Tuning a nanobody against a halobacterial oxidoreductase

Our target is a PPOX class F420-dependent oxidoreductase from Halobacteria.

Here is its sequence: MASIPVEFQDLFERGAPVQLATVLPDGMPHVTPVFAEYDGEHVLFNTMRGRRKERNIRNNPNVGVSVTDPDDPYRYLSISGEVVGVTEDGAVEHVHHIARKFMDVPEYPNLDDEPNPRVVVRIRPVQVRAIDEPERSD

And here is the starting nanobody, numbered sequentially along the chain: QVKLEESGGGLVQAGGSLRLSCAASGSVSEIRAVGWFRQAPGKEREFVADIEWISGNTYYADSVKGRFTIYRDNYKNTVYLQMNSLKPEDTAVYYCNAEMKIPLLDYWGQGTQVTVSS

Predicted structure:
Amino acid sequence: MASIPVEFQDLFERGAPVQLATVLPDGMPHVTPVFAEYDGEHVLFNTMRGRRKERNIRNNPNVGVSVTDPDDPYRYLSISGEVVGVTEDGAVEHVHHIARKFMDVPEYPNLDDEPNPRVVVRIRPVQVRAIDEPERSD
Amino acid sequence: QVKLEESGGGLVQAGGSLRLSCAASGSVSEIRAVGWFRQAPGKEREFVADIEWISGNTYYADSVKGRFTIYRDNYKNTVYLQMNSLKPEDTAVYYCNAEMKIPLLDYWGQGTQVTVSS
């Protein structure tokens, strides 16, 4: 199966959201930012059951992920993937971790007011394109 | 922060109509979409409809398409759900939801009861 090249894995540690494409019921793409990580096997993000992206992946597990270097628009990953897991176990601890890393807060706020459970979504990379164009000369 | 206040719920006969309102206040410029979910007794909360804040694009659950219309008041930061041709299966607590521009973050209202009698 595809893996993310080691020299591009830093892109998940830059503190910027990635673009997640999911498939709407009518087949149209739906593209939104998410905070995502790579654990060496899967791309992971956290969402709440019932949100549009979570509903979309239930109907069609095929997704796309675009990860652009925030300092170099010509350096990026283009990932075609498949959702292979949507789990509630550990998702509360995970959402707090994501909030600390990406939102610079000690805990995810509003968790007690959320009516639906949090889930960790696990995406298996199927095809990975890593692009790094030469720097422009003056 | 965003605060959401729902209103407009009530008891109605089958075939009747209601209009729900959701008034948003606080950091409203940071909203991406506002919508409605509903929860019937013993069931999970399910999506009903939403409207994107900037584009005005609307999305509906299949079970309500053609009967419900979601729209925004451009001046009041208020989203409405017009519910026509109501059926007993539409009976639920209806919750307003605001999805924020920053990923992860949502806000919810306390809910308003809609009861459709046969």

Every structure and every effect on binding is a computed estimate that has not been tested by experiment.

We begin in the binder's CDR3, with L to R at position 104. Under this mutation, the predicted interface becomes far weaker. The leucine nestles among the target's N46, V95, I98, M103 and Y108, while its backbone hydrogen-bonds to Y108 and R118. With arginine, the model cannot place the binder reliably. A long, charged side chain probably suits this largely greasy pocket poorly, especially with the target's own R118 nearby.

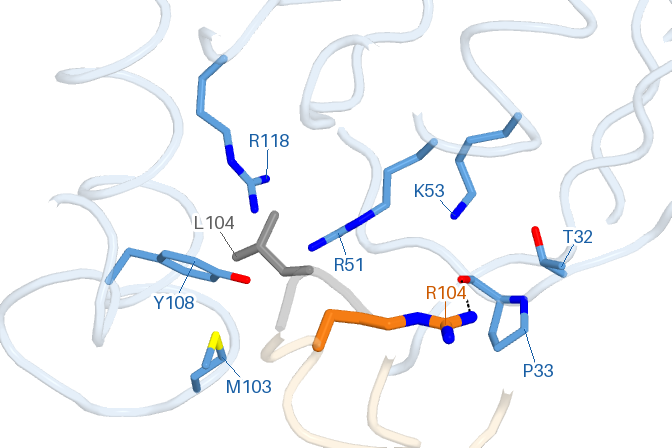
L to R at binder position 104 near the target's R51, M103, Y108 and R118, with the old side chain gray, the new one orange and target residues blue. Throughout, dashed lines are the polar contacts of just the one model drawn; a bond that most other predictions lack is treated as absent in the text.

Next come D to P at position 50, in CDR2, and L to P at position 105, in CDR3. Due to this pair, the modeled interaction is severely undermined. The binder's D50 only grazes the target's R52, and its L105 rests against the target's Y108. The variant has no dependable docked position. Proline restricts the backbone and removes its hydrogen-bond donor, so either substitution could be responsible.

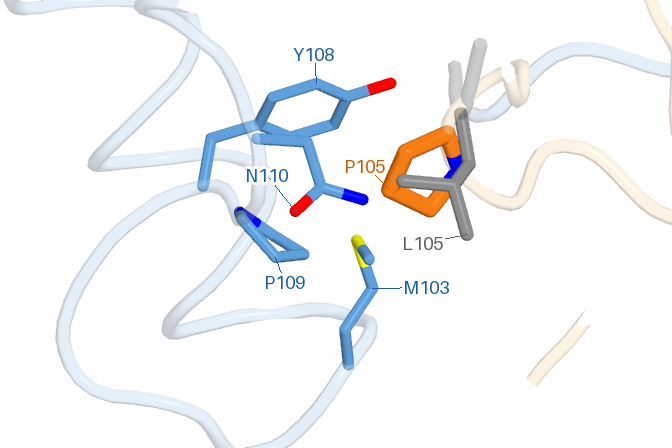
L to P at binder position 105, with the target's M103, Y108, P109 and N110.

Now take K to W at position 101 and D to S at position 106. This variant is predicted to be a stronger binder than the best design so far, and we carry both mutations forward. The tryptophan, like the lysine, just brushes the target's P33. The serine keeps a backbone hydrogen bond to the target's N110 but gives up the aspartate's salt bridge with R51. Elsewhere, the binder's Y59 reaches the target's L24, and L104 replaces I102 against the target's F35. These contacts don't clearly explain the gain, and we cannot credit either mutation alone.

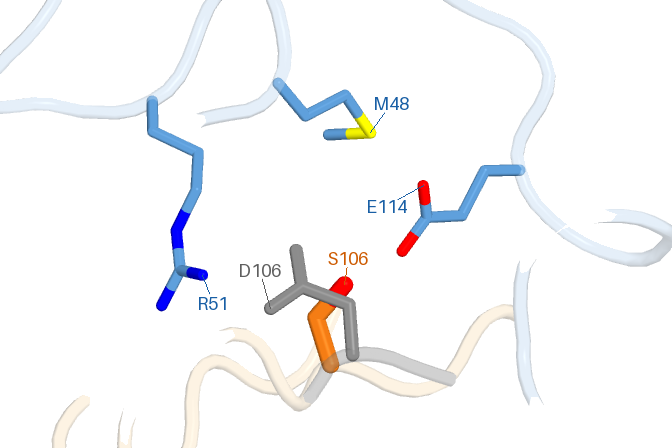
D to S at binder position 106, with the target's M48, R51 and E114.

From there we try S to P at position 106 and Y to F at position 107. Following these mutations, predicted binding is sharply reduced. The serine's backbone bonds to the target's N110, which the tyrosine only skims, and the variant's placement is uncertain. Proline may disturb that backbone geometry, although the lost tyrosine hydroxyl could matter too.

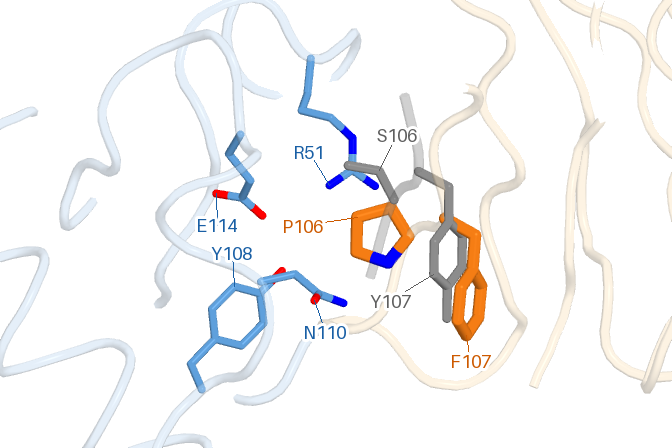
S to P at binder position 106 and Y to F at 107, with the target's R51, Y108, N110 and E114.

The next trial is P to W at position 103. Here we compute much weaker binding to the target. The binder's proline lies against the target's P33, V34 and F35, and with tryptophan no trustworthy complex emerges. Presumably the small ring fits that surface while holding CDR3 in shape, and a bulky, more mobile residue does neither.

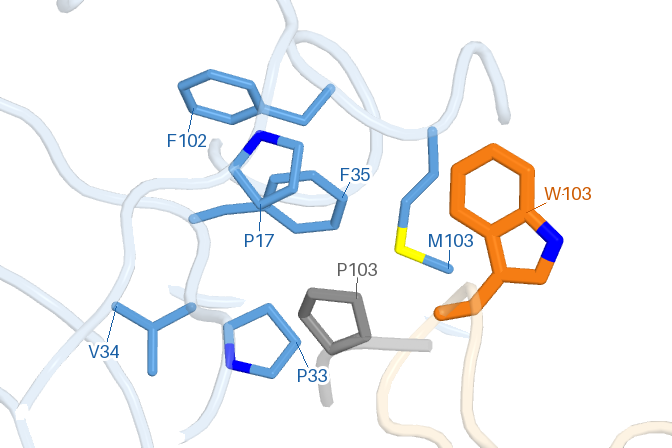
P to W at binder position 103, with the target's P17, P33, V34 and F35.

What about P to F at position 103, together with Y to F at position 107? With these installed, the nanobody is expected to prove a far inferior binder. We again replace the proline that meets the target's P33 through F35, along with a tyrosine at the fringe of the interface, and the model fails to settle on an arrangement. That fits a need for proline, though this pair cannot isolate it.

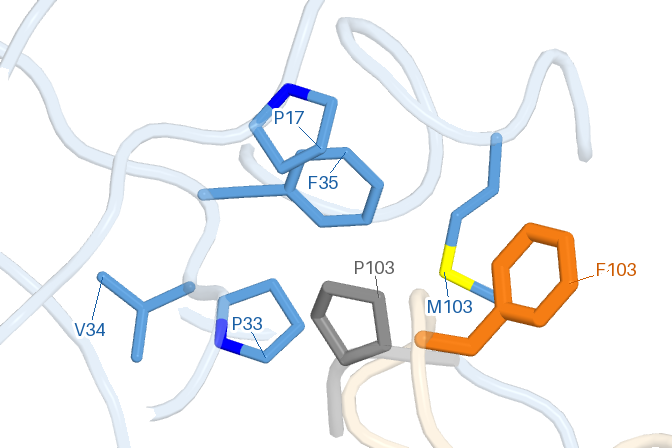
P to F at binder position 103, with the target's P17, P33, V34 and F35.

We turn to S to M at position 106. Under this mutation, the modeled interface becomes weaker. Methionine keeps the backbone bond to the target's N110 and adds contact with M48 and R51. However, the binder's L104 loses a backbone hydrogen bond to the target's R51. The longer side chain may be nudging that arginine away from the loop, so added contact need not mean a better fit.

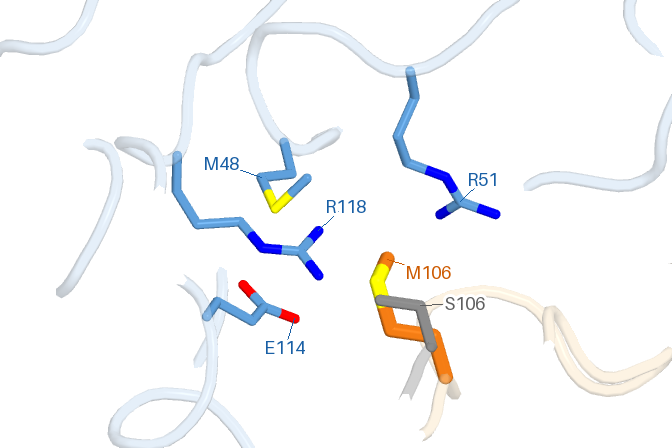
S to M at binder position 106, with the target's M48, R51, E114 and R118.

Now we combine M to L at position 100 with L to Y at position 105. Due to these mutations, the predicted interaction is reinforced, and both stay in. Position 100 makes only glancing contact with the target's R51 either way. At 105, leucine touches the target's M103 and Y108. Tyrosine keeps those, extends to P109 and N110, and forms a backbone hydrogen bond to R51.

The surroundings shift as well. The binder's R32, in CDR1, comes against the target's H30 and R52, despite sharing R52's charge. Meanwhile, the binder's L104 leaves the target's N46, and S106 loses its bond to N110. The broader aromatic side chain is a plausible source of the gain, but it is not tested alone.

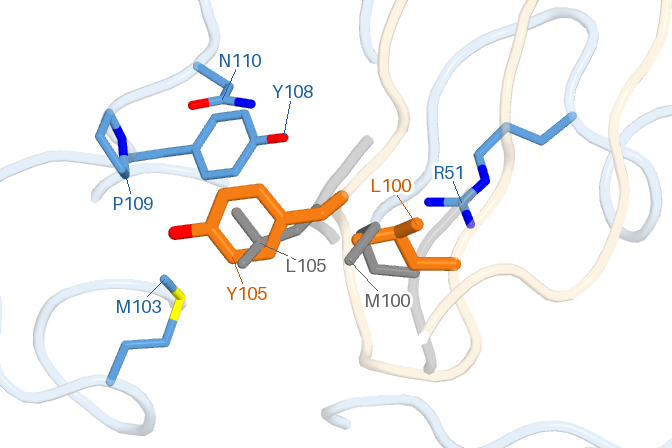
L to Y at binder position 105 and M to L at 100, with the target's R51, M103, Y108, P109 and N110.

Next are Y to D at position 59, in CDR2, and P to V at position 103. The modeled variant is a much weaker binder than the best design so far. The tyrosine leans on the target's L24 and R52, and the proline on P33 through F35. After the swap, there is no credible binding geometry. Even compact valine may be unable to replace proline's constraint on the loop, but losing the aromatic ring at 59 could also be the cause.

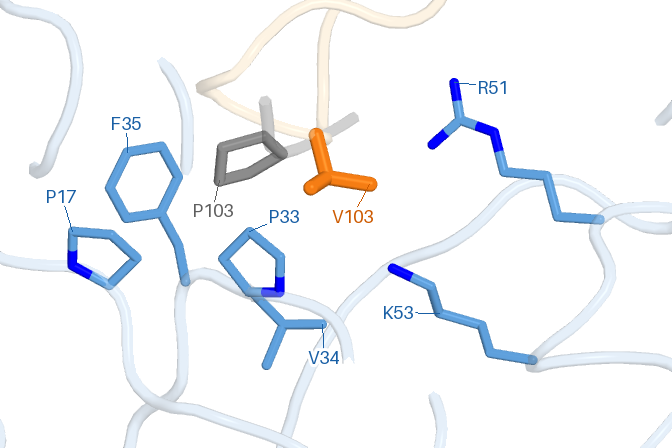
P to V at binder position 103, with the target's P17, P33, V34 and F35.

Consider L to I at position 104 with Y to S at position 105. Following this pair, computed binding drops steeply. The leucine sits among the target's F35, V95 and Y108, and the tyrosine spans its M103 and Y108 through N110. The variant cannot be docked with confidence. Isoleucine branches closer to the backbone and serine offers little surface, so both could loosen the fit.

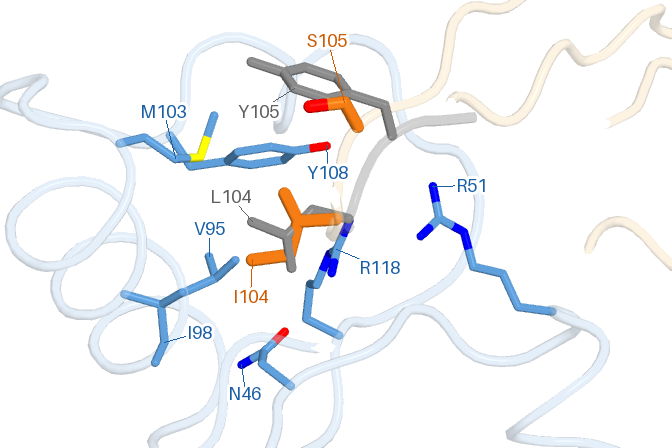
L to I at binder position 104 and Y to S at 105, with the target's R51, V95, I98, M103 and Y108.

Then comes I to H at position 102. The calculation gives tighter binding, and we keep the histidine. By this stage the isoleucine has no consistent contact with the target. Histidine meets the target's F35 and M103, and its backbone hydrogen-bonds to R51. Since this is a lone mutation, the gain belongs to it, probably because a flat ring sits well against aromatic and methionine side chains.

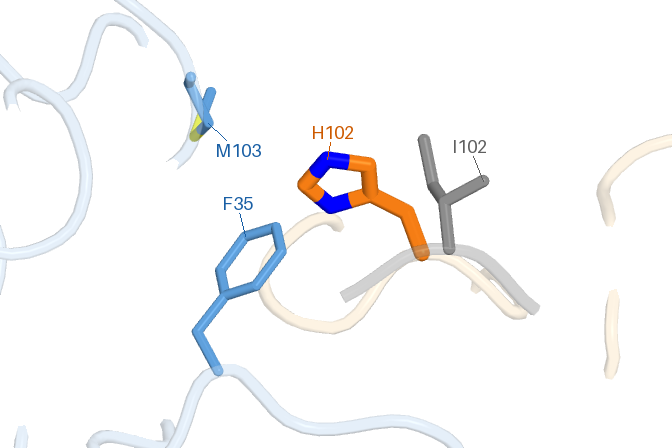
I to H at binder position 102, with the target's F35 and M103.

We now try Y to F at position 59 and S to K at position 106. With these in place, the design is predicted to be a markedly inferior binder. The tyrosine covers the target's L24, P25 and R52, while the serine lies lightly by M48, R51 and N110. The model finds no convincing position for the variant. Lysine may crowd and repel the target's R51, though we cannot rule out the missing hydroxyl at 59.

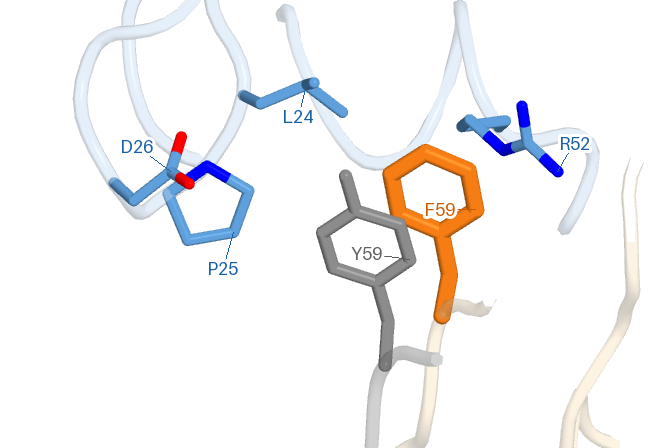
Y to F at binder position 59, with the target's L24, P25, D26 and R52.

Let's look at Y to W at position 59. Under this mutation, the predicted interface is neither clearly stronger nor weaker, so tyrosine remains. Tryptophan keeps the contacts with the target's L24, P25 and R52 and reaches D26, but the binder's framework E44 loses its salt bridge with the target's R49. The gain and loss may roughly cancel.

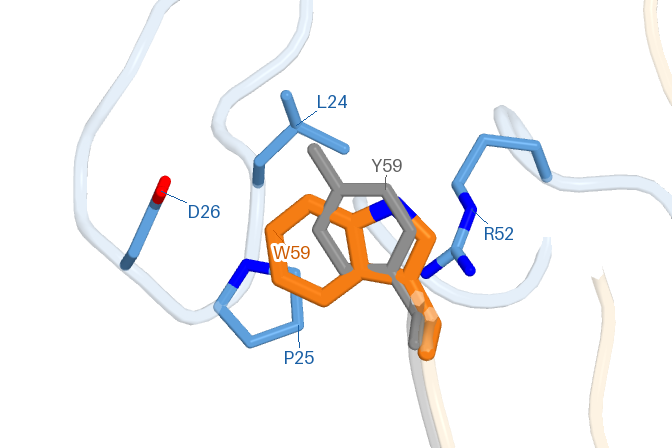
Y to W at binder position 59, with the target's L24, P25, D26 and R52.

Another trial pairs P to F at position 103 with L to N at position 104. Due to these mutations, the computed interaction is badly undermined. The original residues together cover the target's P33 through F35, V95 and Y108, and without them the binding mode is unresolved. Losing the rigid ring and putting a polar amide in a greasy pocket are both likely costs.

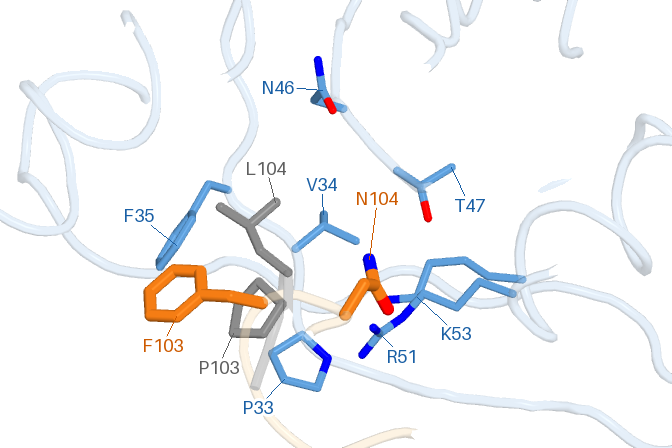
L to N at binder position 104 and P to F at 103, laid onto the earlier design's pose, with the target's P33, V34, F35, N46 and R51.

Take D to Y at position 50. This variant is expected to bind far more weakly than the best design so far. The aspartate now forms salt bridges with the target's R52 and R55, whereas tyrosine merely grazes R55. The binder's R32 moves from the target's H30 and R52 to T32, and its P103 gains contact with P17 and a backbone bond to R51. Those additions apparently cannot make up for removing a negative charge from this positive patch.

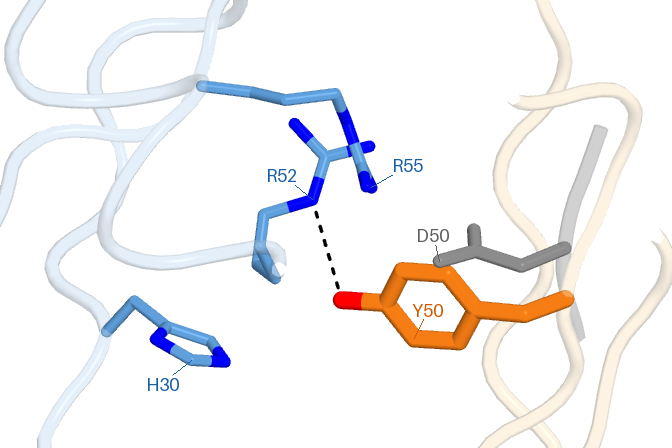
D to Y at binder position 50, with the target's H30, R52 and R55.

The best design overall therefore carries L100, W101, H102, Y105 and S106, all in CDR3. It is modeled with confidence and predicted to bind far better than the start.

Here is its sequence: QVKLEESGGGLVQAGGSLRLSCAASGSVSEIRAVGWFRQAPGKEREFVADIEWISGNTYYADSVKGRFTIYRDNYKNTVYLQMNSLKPEDTAVYYCNAELWHPLYSYWGQGTQVTVSS

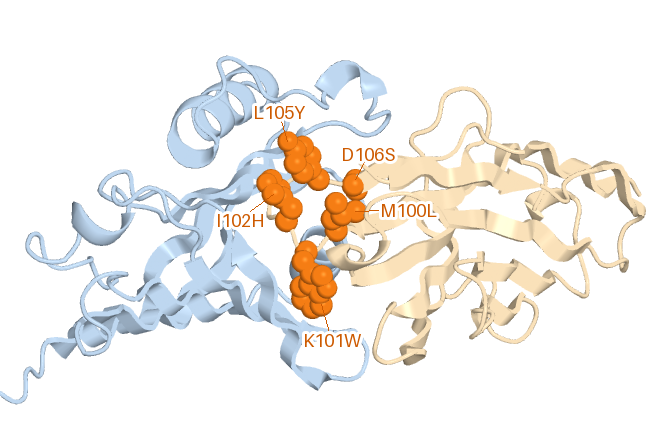
The final complex, with the target pale blue, the binder pale orange and the side chains that differ from the start as orange spheres.

So what does this target want? The predictions favor a CDR3 with proline at 103 against the target's P33 through F35, and leucine at 104 in the pocket by V95 and Y108. They favor rings on either side, histidine at 102 and tyrosine at 105, although the tyrosine arrives with a second mutation. The backbone of this stretch hydrogen-bonds to the target's R51, and a small residue at 106 seems to leave room for that.

Outside CDR3, the predictions favor aspartate at 50, facing the target's R52 and R55, and tyrosine or tryptophan at 59, over its L24 and P25. The binder's framework residues F37, E44, R45, F47 and W108 also make contact, as do R32 and E99, but none is varied here. The models argue against replacing the binder's P103 or L104, removing the charge at 50, lengthening the side chain at 106 and, more tentatively, introducing new prolines into these loops.